User: Which surface does this nanobody cover on its target, a response regulator from an unclassified Virgibacillus?

Target: MQKKILVVDDQAGIRLLLTDLFTSKGYHVTTATTGKEALDIINTNPFHLIIVDYRLPIFNGTEILDQLHQNEREIPAFLMSGFEESIREEAAQYSQVKAVLTKPFDVEEMVELVKSVIG

Starting nanobody: QVQLVESGGGLVQPGGSLRLSCAASGFTSRLLEMAWFRQAPGKEREGVSWLSLITGRTTYVDSVKDRFTISRHNANNTVYLQMNMLKPEDTAIYYCAAALLIVSGRRPSDFDYWGQGTQVTVSS

Advisor: It covers a strand around target Val100 and the flanking helices, which carry Arg88 and Leu113. CDR3 runs along the strand, while CDR2 meets the C-terminal helix. Numbering is sequential along each chain, not an antibody scheme. All structures and binding outcomes here are computed rather than measured.

User: What does p.Ser52Lys + p.Ser104Val do to the nanobody?

Advisor: The modelled interaction gets weaker. Binder Ser52 and Ser104 originally hydrogen-bond to the backbone of target Ser116 and Thr102, respectively. Losing those hydroxyls may matter, but the mutant cannot be placed reliably.

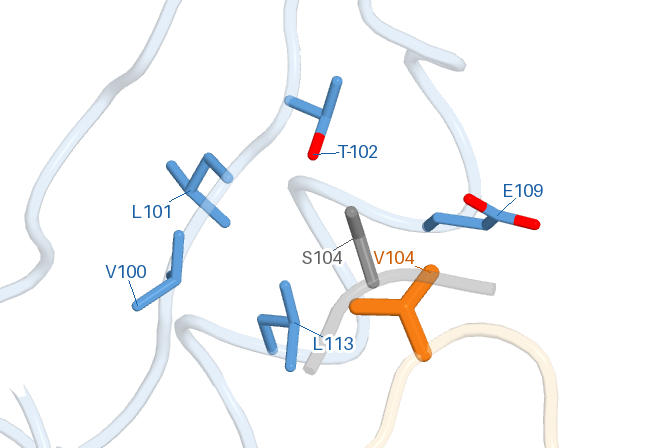
The p.Ser104Val swap near target Val100 and Thr102, with the old side chain gray, the new orange and target residues blue. Dashes in these pictures mark polar contacts in a single prediction; the description keeps to bonds found in a majority of the models.

User: And p.Ile54Ala + p.Asp112Arg?

Advisor: This mutant is expected to be a weaker binder. Its pose is uncertain, but it shortens the side chain resting on target Val117 and turns the salt-bridge partner of target Arg88 into a like charge.

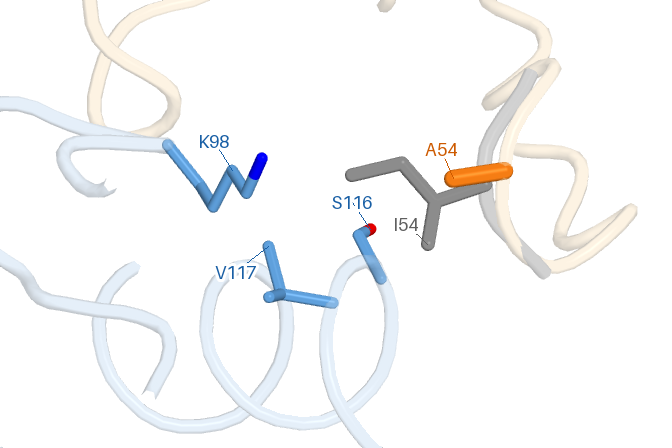
The p.Ile54Ala swap, overlaid on the earlier pose, near target Val117.

User: What about p.Ile54Tyr?

Advisor: Predicted binding is about the same, so isoleucine stays. The ring keeps target Val117 and reaches Lys98, but CDR3 loses hydrogen bonds to the target strand, perhaps offsetting the added packing.

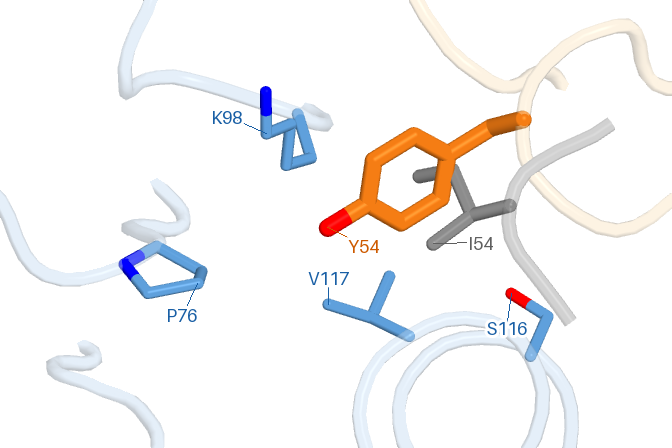
The p.Ile54Tyr swap near target Lys98 and Val117.

User: And p.Leu31Ile?

Advisor: The modelled interaction is essentially unchanged. Neither side chain holds a steady target contact from this CDR1 position, and the starting sequence remains the working design.

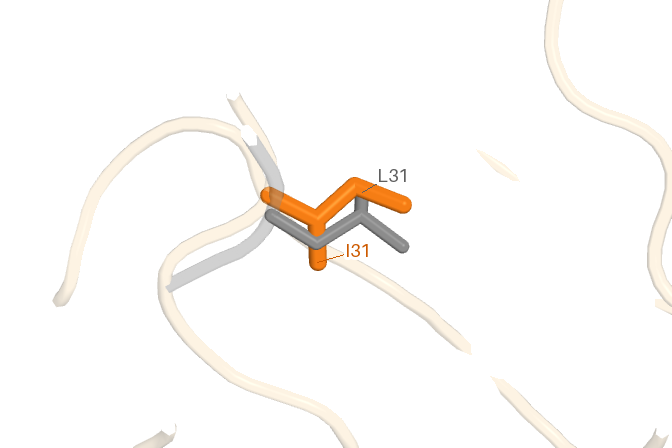
The p.Leu31Ile swap, with no target residue close enough to draw.

User: How does p.Arg30Ile + p.Thr55Arg + p.Leu101Arg + p.Arg107Lys fare?

Advisor: A weaker binder is expected, with no dependable pose. Beforehand, binder Arg30 touches target Ser95, binder Thr55 touches target Ser116, and binder Leu101 lies against target Ala91, Ala92, Val97 and Lys98. Arginine may suit that largely nonpolar patch poorly, though no swap is isolated.

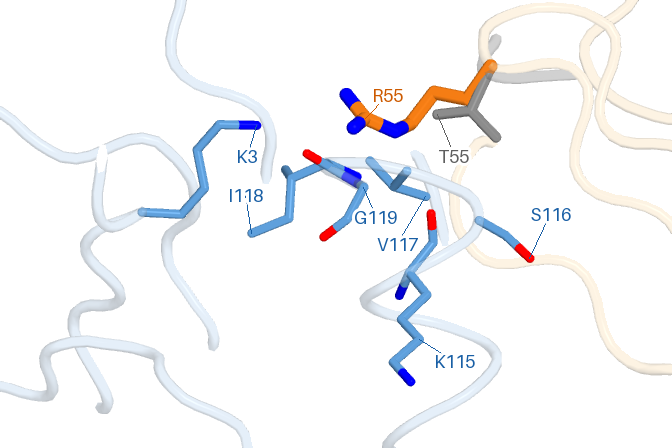
The p.Thr55Arg swap, overlaid on the earlier pose, near target Lys115 and Ser116.

User: What about p.Leu101Ala + p.Val103Met + p.Ser104Arg + p.Arg107Asn?

Advisor: The modelled interaction gets weaker, and the new contacts are unresolved. These swaps rework CDR3 where binder Val103 meets target Arg88 and Val100, and binder Ser104 pairs with the strand. A long arginine could disturb that pairing, but any swap might contribute.

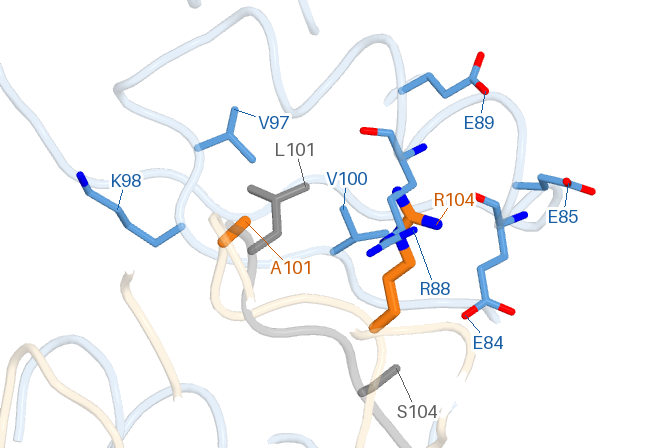
The p.Ser104Arg + p.Leu101Ala swaps, overlaid on the earlier pose, near target Arg88, Lys98 and Val100.

User: And p.Ser104Thr + p.Ser109Asp?

Advisor: This is expected to be a stronger binder and becomes the working design. Binder Thr104 keeps serine's hydrogen bonds and, with its extra methyl, also contacts target Leu101 and Glu109. Binder Asp109 retains a backbone hydrogen bond to target Arg88. Elsewhere, a bond to target Thr102 appears while some contacts with Lys98 go. Threonine's packing is a plausible cause, but the swaps come together.

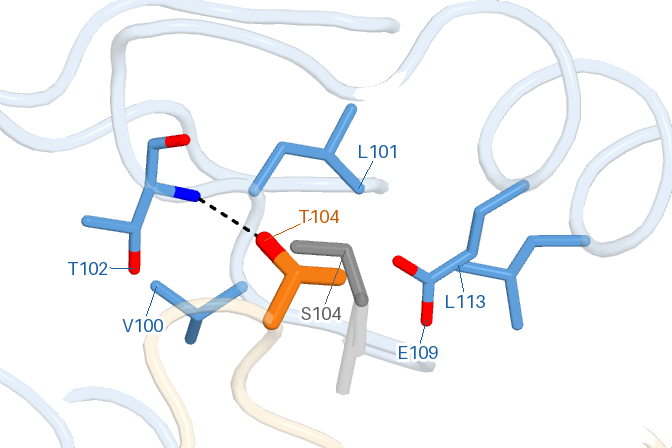
The p.Ser104Thr swap near target Leu101, Thr102 and Glu109.

User: What does p.Val103Tyr + p.Asp109Ser do?

Advisor: The modelled interaction gets weaker. Binder Tyr103 keeps valine's packing and adds a hydrogen bond to the backbone of target Arg88, while binder Ser109 preserves its backbone bond. These contacts do not explain the decline.

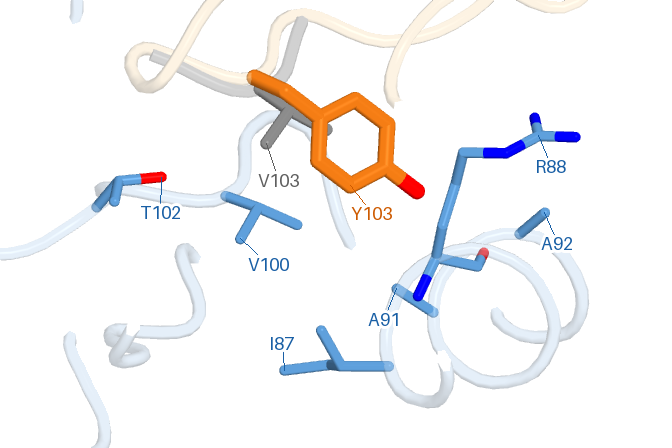
The p.Val103Tyr swap near target Arg88 and Val100.

User: And p.Gly105Ala?

Advisor: The modelled interaction gets stronger, so alanine joins the working design. The backbone hydrogen bond to target Thr102 persists, and the new methyl rests against that residue, probably filling a small gap beside CDR3.

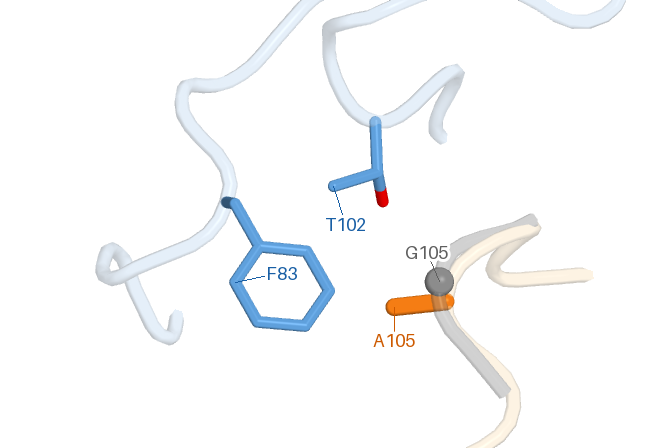
The p.Gly105Ala swap near target Phe83 and Thr102.

User: How about p.Val103Tyr + p.Ala105Thr?

Advisor: A far weaker binder is expected, with no reliable placement. Branched threonine may crowd target Thr102 where alanine fits, or tyrosine may be too bulky in this version of the loop.

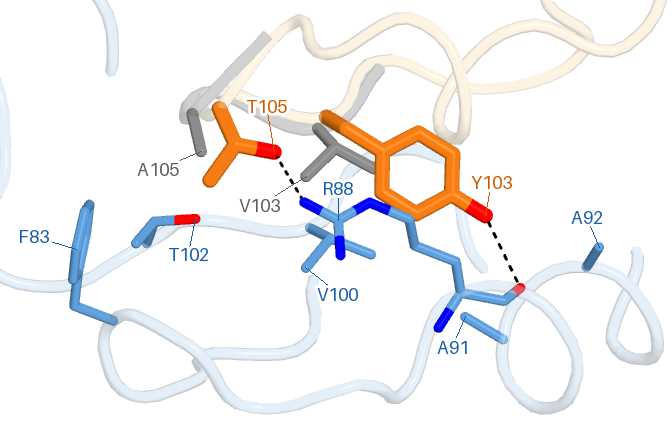
The p.Val103Tyr + p.Ala105Thr swaps near target Phe83, Arg88 and Thr102.

User: And p.Arg57Pro + p.Leu101Thr + p.Thr104Leu + p.Asp112Tyr?

Advisor: The modelled interaction gets much weaker, leaving the pose uncertain. The swaps remove the charges linking binder Arg57 to target Asp106 and Glu112, and binder Asp112 to target Arg88. Binder Thr104 also loses its strand-binding hydroxyl, and Leu101 its nonpolar bulk. Several losses may add up.

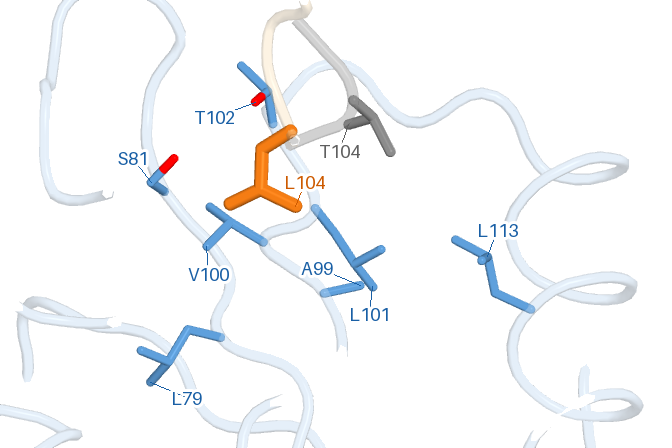
The p.Thr104Leu swap, overlaid on the earlier pose, near target Val100, Leu101 and Thr102.

User: What happens with p.Leu101Ala + p.Val103Tyr?

Advisor: This mutant is expected to be a far stronger binder, and both swaps carry forward. Binder Ala101 keeps only target Lys98 from leucine's patch, while binder Tyr103 lies against target Arg88 and Val100. Binder Ile102 regains its backbone bond to target Lys98, and CDR1 contacts return. The earlier tyrosine mutants both retain binder Leu101, so alanine may make room for the ring, although those mutants carry other swaps too.

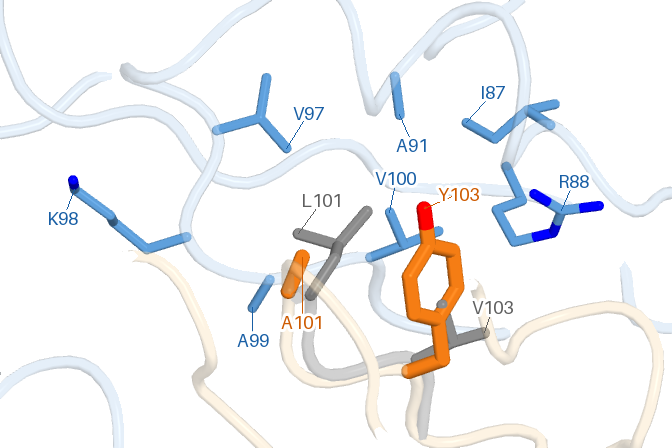
The p.Leu101Ala + p.Val103Tyr swaps near target Arg88, Lys98 and Val100.

User: And p.Leu32Asn?

Advisor: The modelled interaction gets weaker. In CDR1, leucine leans on target Lys98, whereas polar asparagine only grazes Val97 and Lys98. That lost packing may contribute, as may lost CDR3 contacts with target Glu85 and Ser86.

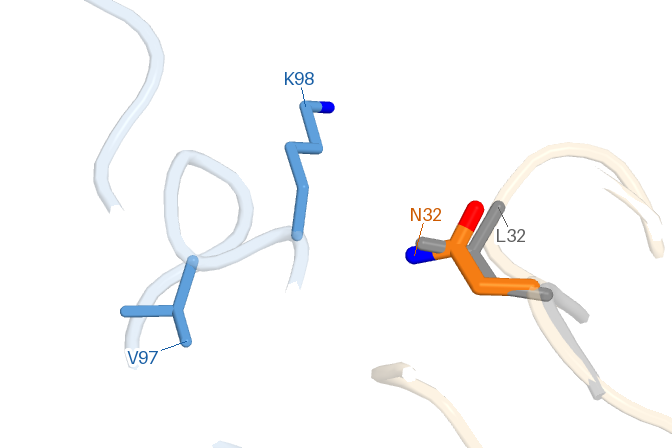
The p.Leu32Asn swap near target Val97 and Lys98.

User: What about p.Asp112Tyr alone?

Advisor: A much weaker binder is expected, and no trustworthy pose emerges. Neutral tyrosine cannot replace aspartate's salt bridge to target Arg88, which suggests that this charge pair anchors CDR3.

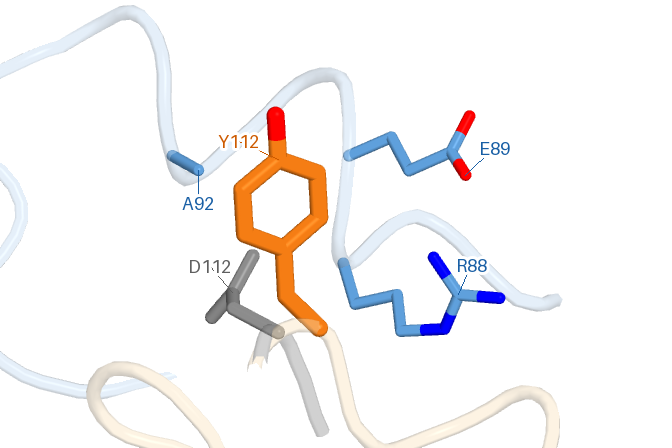
The p.Asp112Tyr swap near target Arg88, Glu89 and Ala92.

User: And p.Ser29Asp + p.Leu32Asn + p.Ile102Val + p.Asp112Glu?

Advisor: The modelled interaction gets stronger, and all four enter the working design. Binder Glu112 preserves the salt bridge to target Arg88. Binder Val102 keeps the strand pairing and the packing against target Ala99 and Leu113. Binder Asp29 has no stable contact, and Asn32, unfavorable alone, still only brushes the target. New packing elsewhere, on target Ala92, Lys98 and Ala99, may help, but no single swap can be credited.

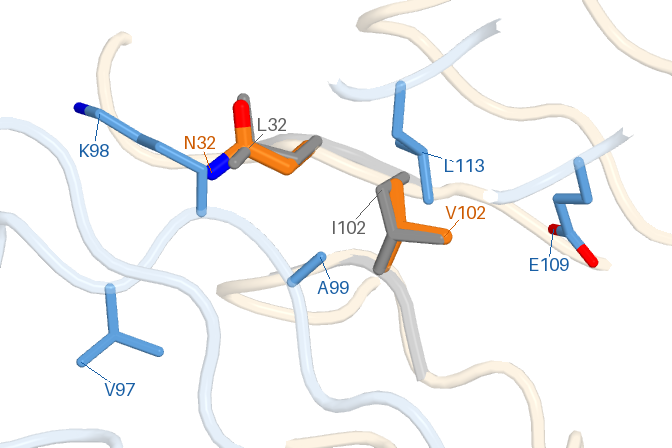
The p.Ile102Val + p.Leu32Asn swaps near target Lys98, Ala99 and Leu113.

User: Which design comes out best overall?

Advisor: That mutant, which is expected to be a far stronger binder than the start. It carries p.Ser29Asp + p.Leu32Asn + p.Leu101Ala + p.Ile102Val + p.Val103Tyr + p.Ser104Thr + p.Gly105Ala + p.Ser109Asp + p.Asp112Glu.

Its sequence: QVQLVESGGGLVQPGGSLRLSCAASGFTDRLNEMAWFRQAPGKEREGVSWLSLITGRTTYVDSVKDRFTISRHNANNTVYLQMNMLKPEDTAIYYCAAALAVYTARRPDDFEYWGQGTQVTVSS

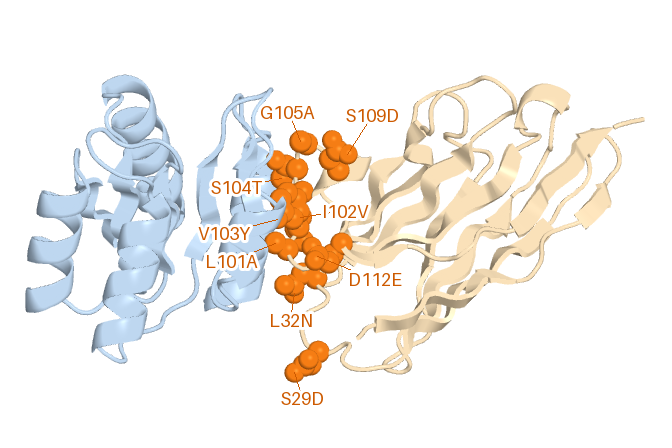
The final complex, with the target pale blue, the binder pale orange and side chains that differ from the start as orange spheres.

User: What does this target want from a binder?

Advisor: The predictions favor a CDR3 that pairs with the backbone of target Lys98 and Val100. On the binder, that means valine or isoleucine at 102, threonine at 104 (introduced alongside Asp109), a small alanine at 105, and tyrosine at 103 together with alanine at 101. They also favor an acid at binder 112 facing target Arg88, while binder Arg57 and Arg106 meet the acidic patch of target Asp106, Glu109 and Glu112.

They disfavor removing that acid, or making binder Leu32 an asparagine on its own. Mutants lacking the hydroxyl at binder 104, or combining Tyr103 with Leu101, also fare poorly, though that evidence comes only from combined swaps.